# Reading an Acidic Surface: A Two-Helix Binder Meets a DUF1488 Protein

Look first at the surface to be covered. The target is a DUF1488 family protein from Allopusillimonas soli, perhaps one domain of it. The binder's site spans strands, helix residues and several loops, and it is rich in acidic side chains, with small and greasy patches between them. What should a binder place against each part?

Target sequence: MGEFAKKTEAKFEDDCIRFSWDNADGRRDYEISGAALRQVFGARDNTGSELLEAFERGREQITRAVALSLNAPTDGVTELGTGDFGQEENSNGMAPP

The acids include D14, D15, E31, D75, E79 and D84. A72 and P73 offer a less polar patch, while S33 and T82 can hydrogen-bond.

The binder is an 82-residue minibinder, and its helix 1 and helix 2 supply the residues discussed here. Its starting model gives no reliable placement on the target.

Starting binder: SLERRKELIESYPGLQRRAARKEIAFRKDHRKLMIKLREAARKGDEKEFRKVANQLILLIRNYGKTMAEINATMREIARELQ

Here is the predicted structure of the unmutated complex.
């Protein structure tokens, strides 16, 4: 298990990676779907090993998404999808003259 | 590889469990918000009504996105097992 997964207590559960984060207002639970990990962070399939490797690979973007997320939790868990990770590419590649 | 195919087949029940869990969570939160919406309407509390209505819109949209992703993943698994 990688260092980011240890820090966030990440685990594969029912086709997603569930993790926790210490926010300013307390510790919150998050999840990232297998689809998002495949589409954004390069998981090749829906297996736990591929999803955890993709989670580790995406550590910087996931950190930013947690900090920037306005998603409402459902039953106490905040879901991050593909749309929550695209802001970084826009910042870097879309600076107009 | 055979190991990857085995892991993929074994992930299918997890997708089914996730779908069931998300439906239960959605119904629970939807019921709570509908109660709040009716109460705000009964009291004439326009600010609370708008707040809860926006929460309902987001809840429904997020649930739809989640279920669409789960269904797409199930179709992908079926294709790979052909």

Structures are modelled, and whether a replacement helps, harms or leaves binding alone is a computed judgement, not a measurement.

## The loop around D75

What's the verdict on D29T? Position 29 is in the binder's helix 1. With the start's placement unsettled, we cannot say what D29 touches.

Result: Favourable; binding is predicted to improve, and D29T becomes the current lead. T29 now hydrogen-bonds to the backbone of the target's D75. Removing a negative charge near that acid probably helps.

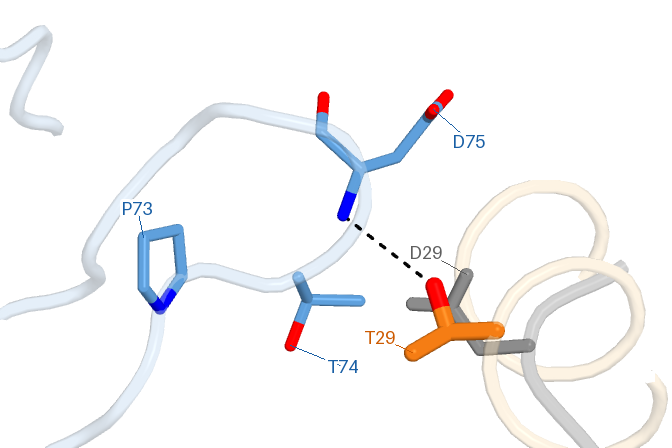
Close-up of D29T with the target's P73, T74 and D75; the old side chain is gray, the new one orange and the target's residues blue. Here and below, any dashes link polar atoms that lie close in one sampled model; some don't hold up in repeat predictions, and the text doesn't count them.

Can you tell me how binding shifts, if at all, with K28R? In helix 1, the binder's K28 rests against the target's D75 and forms a salt bridge with it.

Result: It is predicted to shift downward, so K28 stays. R28 keeps the salt bridge but not the close packing, which may account for the loss.

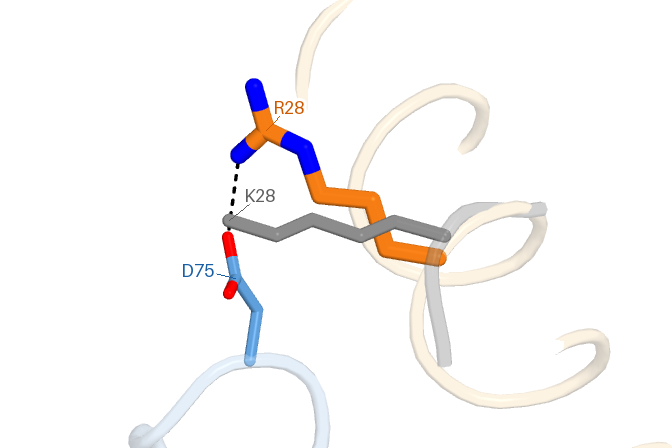
Close-up of K28R beside the target's D75.

## From the D14 strand to D84

Real talk: is the variant G14R, R18N, A25Y bad news for binding? All three sites are in helix 1. G14 grazes the target's D14. R18 lies against D14, C16 and S33 and pairs with E31, while A25 sits against D75.

Result: Yes, binding is predicted to suffer badly, and the lead is unchanged. The model no longer places the variant reliably. R18N removes a positive charge facing E31, a plausible part of the trouble, but the three replacements are not separated.

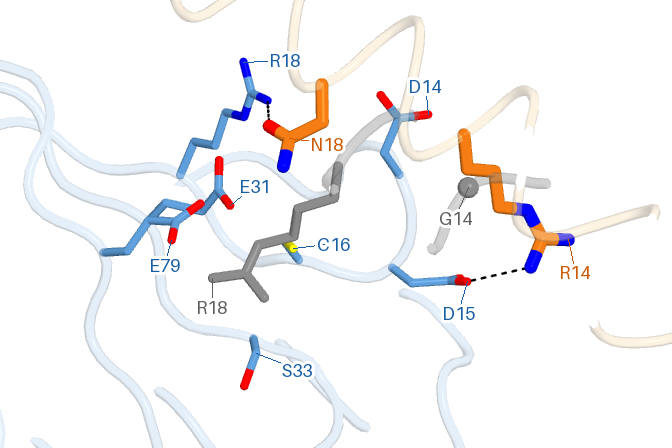
Close-up of the binder's R18N and G14R with the target's D14, D15, C16, R18, E31, S33 and E79.

What consequence does K65R have for binding? The binder's K65, in helix 2, forms a salt bridge with the target's D84.

Result: Binding is predicted to become weaker, and K65 is retained. The placement is lost, yet arginine is also positive, so the contacts do not explain why.

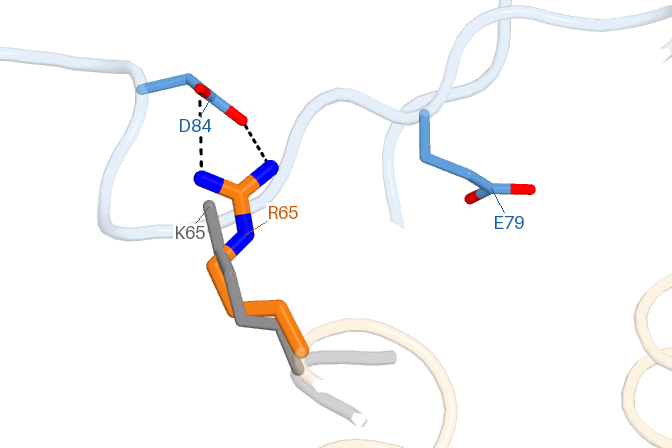
Close-up of K65R with the target's E79 and D84.

Does the variant E7N, P13E, N62I reduce binding? In helix 1, E7 sits near the target's D45, acid facing acid, and P13 has no steady contact. In helix 2, N62 hydrogen-bonds to the target's N71.

Result: No, it is predicted to increase binding greatly, and all three replacements join the current lead. N7 lightly meets N46 and T47, E13 still touches nothing steadily, and I62 brushes A72 and P73. Elsewhere R17 gains D14 and L58 gains P73, while T29, L59 and T66 lose contacts with D75, T74 and E79. Relieving the repulsion at D45 may contribute, but no single replacement can claim the gain.

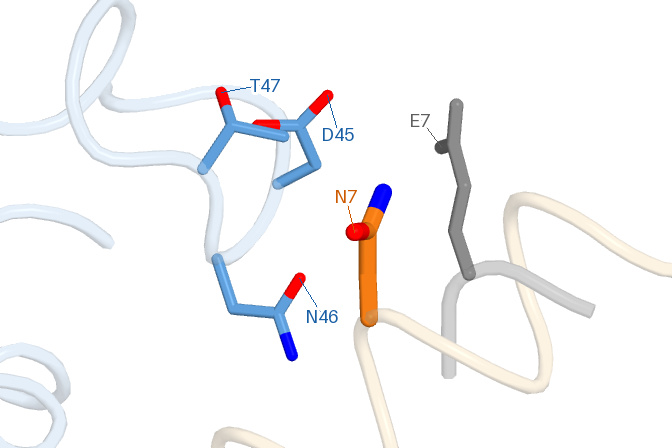
Close-up of E7N with the target's D45, N46 and T47.

## The D15 and N46 corner

What's the verdict on S11Y? In helix 1, the binder's S11 hydrogen-bonds to the target's D15 and nestles against D15 and N46.

Result: Unfavourable, with much weaker binding predicted; S11 stays. Y11 actually reaches D15, R38 and N46, with a hydrogen bond to R38, and T29 now touches T74. The contact list therefore doesn't explain the drop, though tyrosine's bulk is a possible cause.

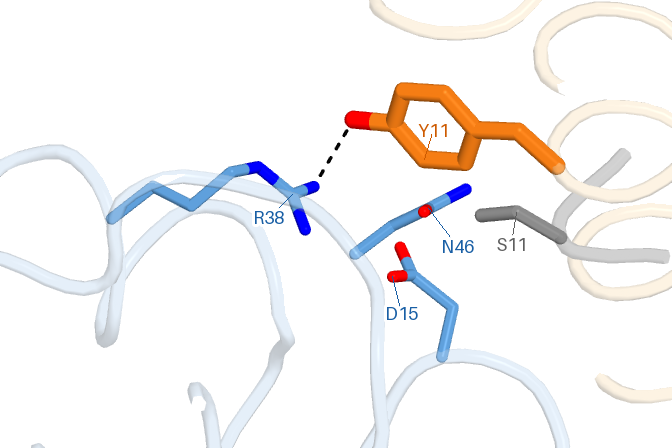
Close-up of S11Y with the target's D15, R38 and N46.

How does binding shift, if at all, with S11K and G14D together? S11 has the contacts just described, and the nearby G14 only grazes the target's D14.

Result: It is predicted to shift sharply downward, and neither replacement is kept. The variant has no dependable placement. D14 on the binder would put an acid near the target's own D14, an unfavourable pairing, but the two changes are not tested apart.

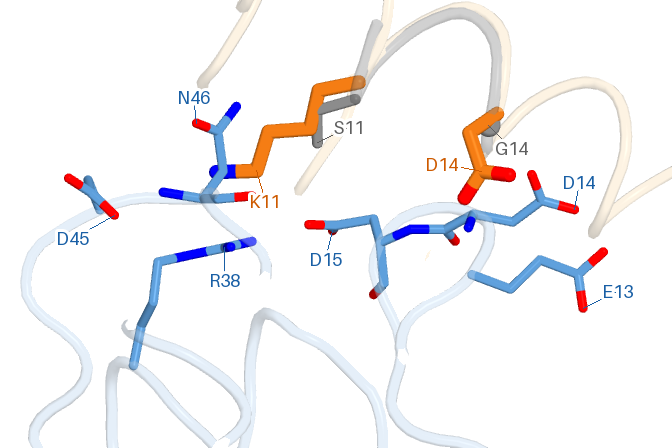
Close-up of S11K and G14D, laid onto the earlier design's pose, with the target's E13, D14, D15, R38, D45 and N46.

Real talk: is L15Y bad news for binding? L15, also in helix 1, lies against the target's D15.

Result: Yes, binding is predicted to suffer badly, so L15 remains. The model cannot settle the variant on the surface. Tyrosine is larger and more polar than leucine, which may not suit this spot.

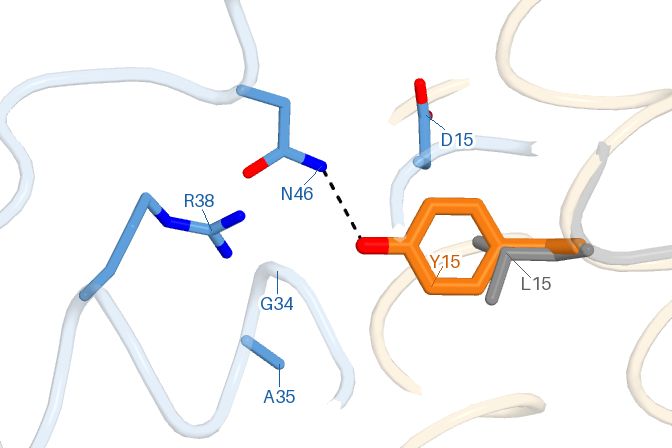
Close-up of L15Y with the target's D15, G34, A35, R38 and N46.

## D75 again, then the pocket by S33 and T82

What consequence does K28H have for binding? In the current lead, the binder's K28 makes only slight contact with the target's D75.

Result: None; binding is predicted to be unchanged, and the lead keeps K28. H28 makes no steady contact. With so little contact to lose, a neutral outcome is understandable.

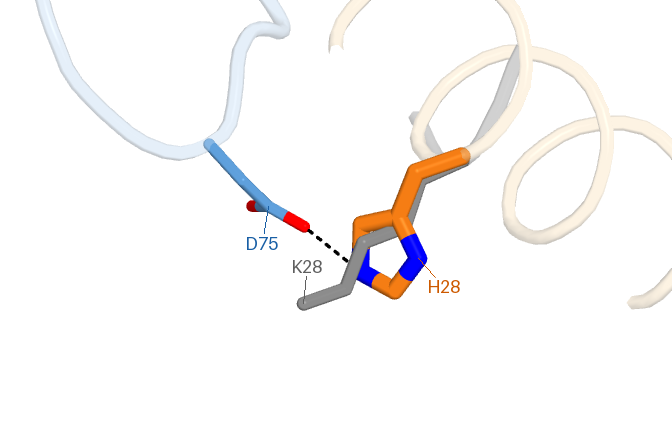
Close-up of K28H beside the target's D75.

Does the variant K65E, E69S reduce binding? Both sites are in helix 2. K65 forms a salt bridge with the target's D84. E69 hydrogen-bonds to S33 and T82, including T82's backbone, and rests against A35.

Result: Yes, it is predicted to reduce binding greatly, and the lead stands. Neither new side chain holds a steady contact. S11 also loses N46 and K22 loses its packing on E79, though T66 gains a hydrogen bond to E79. E65 would face D84 with like charge, and S69 is shorter than glutamate; either could matter.

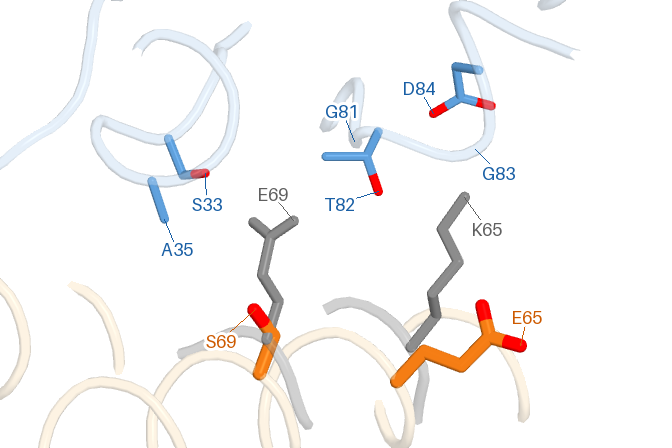
Close-up of E69S and K65E with the target's S33, A35, G81, T82, G83 and D84.

What's the verdict on K22L with E69F? In helix 1, K22 pairs with the target's E31 and E79 and lies along E79. E69 keeps its bonds to S33 and T82 and its contact with A35.

Result: Unfavourable, with far weaker binding predicted; both original residues stay. No reliable placement emerges. Both replacements trade a charged side chain for a greasy one that cannot make the same polar contacts, a likely but unseparated cause.

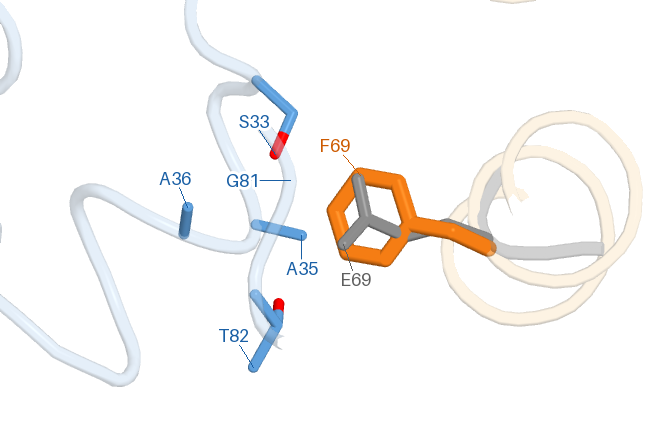
Close-up of E69F, laid onto the earlier design's pose, with the target's S33, A35, A36, G81 and T82.

## The A72 and P73 patch

How does binding shift, if at all, with T29K and L58F? T29, in helix 1, lightly meets the target's D75. L58, in helix 2, rests on A72 and P73.

Result: It is predicted to shift strongly downward, and neither replacement is adopted. Yet K29 hydrogen-bonds to D75's backbone, and F58 still covers A72 and P73. These contacts leave the loss unexplained.

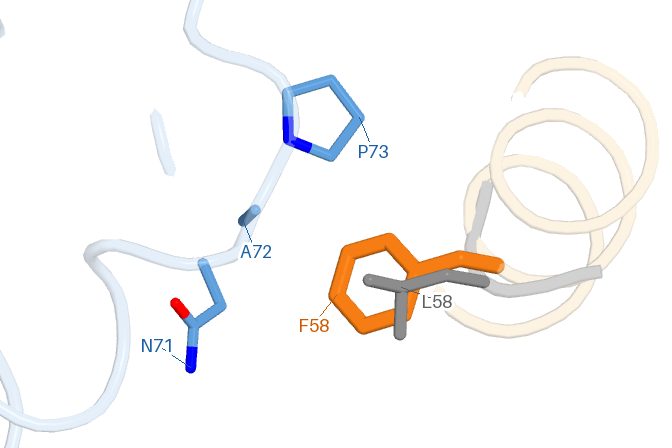
Close-up of L58F with the target's N71, A72 and P73.

Real talk: is the variant A25S, I60F bad news for binding? A25 in helix 1 and I60 in helix 2 both lack steady contact with the target.

Result: No, good news: binding is predicted to rise, and both replacements enter the current lead. S25 lightly touches D75, while F60 still makes no steady contact. T29 now meets T74 and hydrogen-bonds to D75's backbone, and I62 settles against A72. Those neighbouring gains may explain the improvement, but which replacement brings them is unknown.

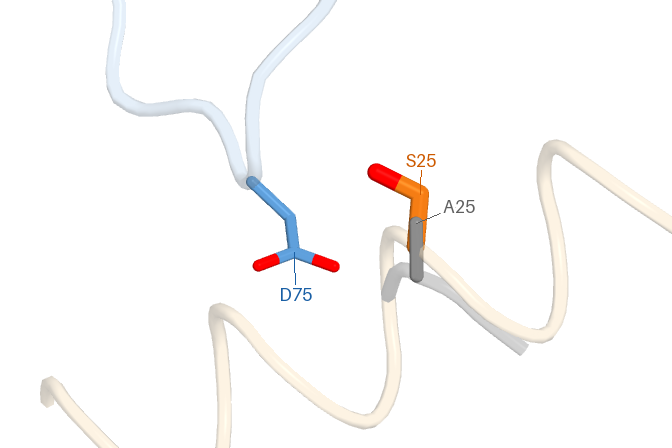
Close-up of A25S beside the target's D75.

What consequence does the variant R4H, N7S, L33I have for binding? All three sites are in helix 1. R4 has no steady contact, N7 lightly meets the target's N46 and T47, and L33 brushes P73.

Result: Binding is predicted to become weaker, and the lead is unchanged. H4 remains without steady contact, S7 keeps only N46, and I33 sits more firmly on P73. The smaller S7 may reach less far, but these modest, mixed changes do not settle the cause.

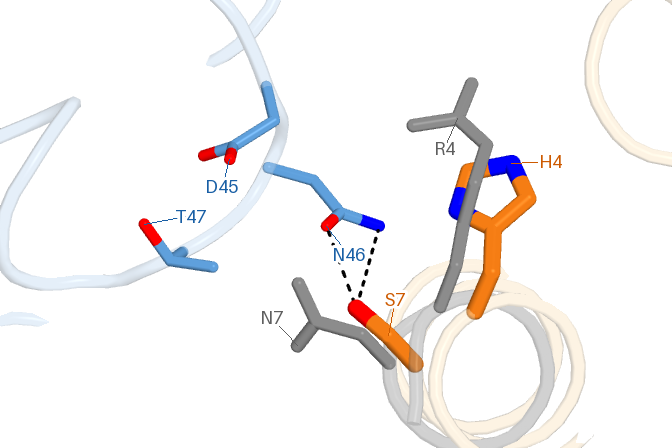
Close-up of N7S and R4H with the target's D45, N46 and T47.

## Where both helices meet the strands

Does the variant R18N, I62A, E69H reduce binding? In helix 1, R18 touches the target's C16, E31 and S33 and pairs with E31 and E79. In helix 2, I62 rests on A72, while E69 bonds to S33 and T82 and lies against A35.

Result: Yes, it is predicted to reduce binding greatly, and none of the three is kept. The placement becomes unreliable. Losing R18's positive charge opposite two acids is one plausible cause among the three changes.

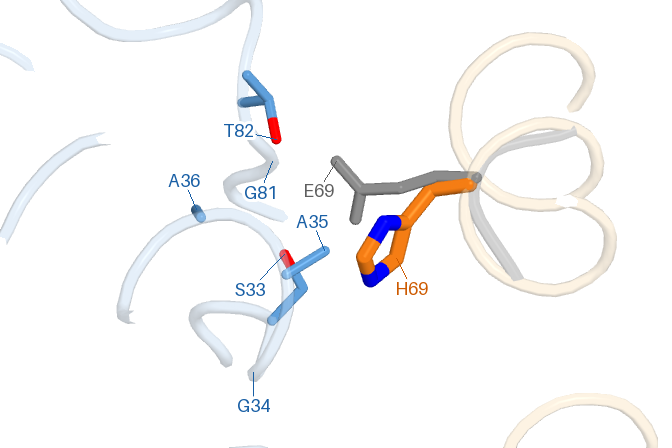
Close-up of E69H, laid onto the earlier design's pose, with the target's S33, G34, A35, A36, G81 and T82.

What's the verdict on K32R with K65R? K32, in helix 1, pairs with the target's D75; K65, in helix 2, pairs with D84.

Result: Neutral; binding is predicted to be unchanged, and the lead keeps both lysines. R32 exchanges its salt bridge for a hydrogen bond to T74's backbone, while R65 still pairs with D84. Retaining positive charge at both sites may explain the tolerance.

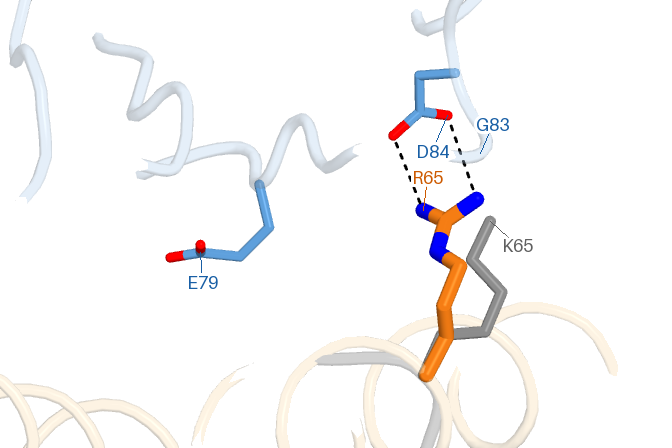
Close-up of K65R with the target's E79, G83 and D84.

How does binding shift, if at all, with S25A and E69D? S25 lightly touches the target's D75, and E69 holds its bonds to S33 and T82 beside A35.

Result: It is predicted to shift sharply downward, so S25 and E69 stay. A25 rests against D75, but D69 has no steady contact. R18 loses S33, R21 loses its salt bridge with E31, and T66 loses E79. Aspartate keeps the charge but is shorter, so reach may matter at position 69.

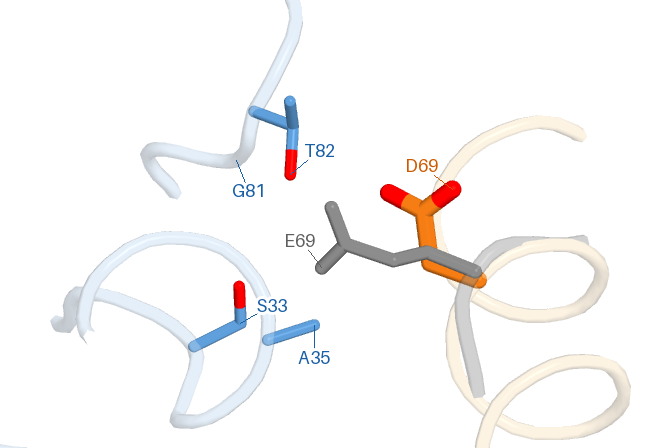
Close-up of E69D with the target's S33, A35, G81 and T82.

## Back to the T74 and D75 edge

Real talk: is K32R alone bad news for binding? The binder's K32 forms a salt bridge with the target's D75.

Result: No, it's neutral news: binding is predicted to hold, and the lead keeps K32. R32 hydrogen-bonds to T74's backbone instead. One polar contact replaces another, which may balance out.

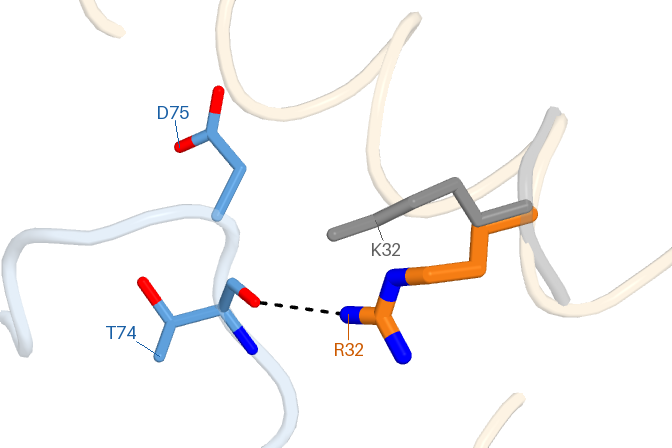
Close-up of K32R with the target's T74 and D75.

The overall best is therefore the lead carrying D29T, E7N, P13E, N62I, A25S and I60F, predicted to bind far better than the start.

Final binder: SLERRKNLIESYEGLQRRAARKEISFRKTHRKLMIKLREAARKGDEKEFRKVANQLILLFRIYGKTMAEINATMREIARELQ

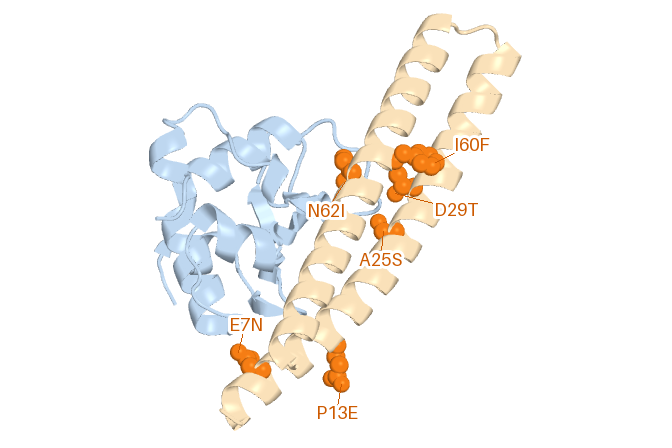
The whole final complex, with the target pale blue, the binder pale orange and the side chains that differ from the start shown as orange spheres.

## What this target wants from a binder

The predictions favor positive charge from helix 1 against the target's acids. R17 and R21 face D14, and R18, R21 and K22 face E31, with R18 and K22 also reaching E79. Variants that remove the charge at 18 or 22 fare badly, though always alongside other changes. K28 and K32 serve D75, where some exchanges are tolerated. At 65, a positive side chain suits D84; arginine's result depends on the lead around it.

Position 69 favors glutamate, long enough and polar enough to engage S33 and T82. Serine, phenylalanine, histidine and aspartate all accompany large predicted losses, but never alone.

Near A72 and P73, the predictions favor greasy side chains at 58, 59 and 62. At 11, keep the small, polar serine; at 15, keep leucine. Threonine at 29 is favored over aspartate.

What to avoid? Acids facing D45, D75 or D84, bulk at position 11, and the assumption that more contacts mean better binding: S11Y gains a partner and is still predicted to bind far worse.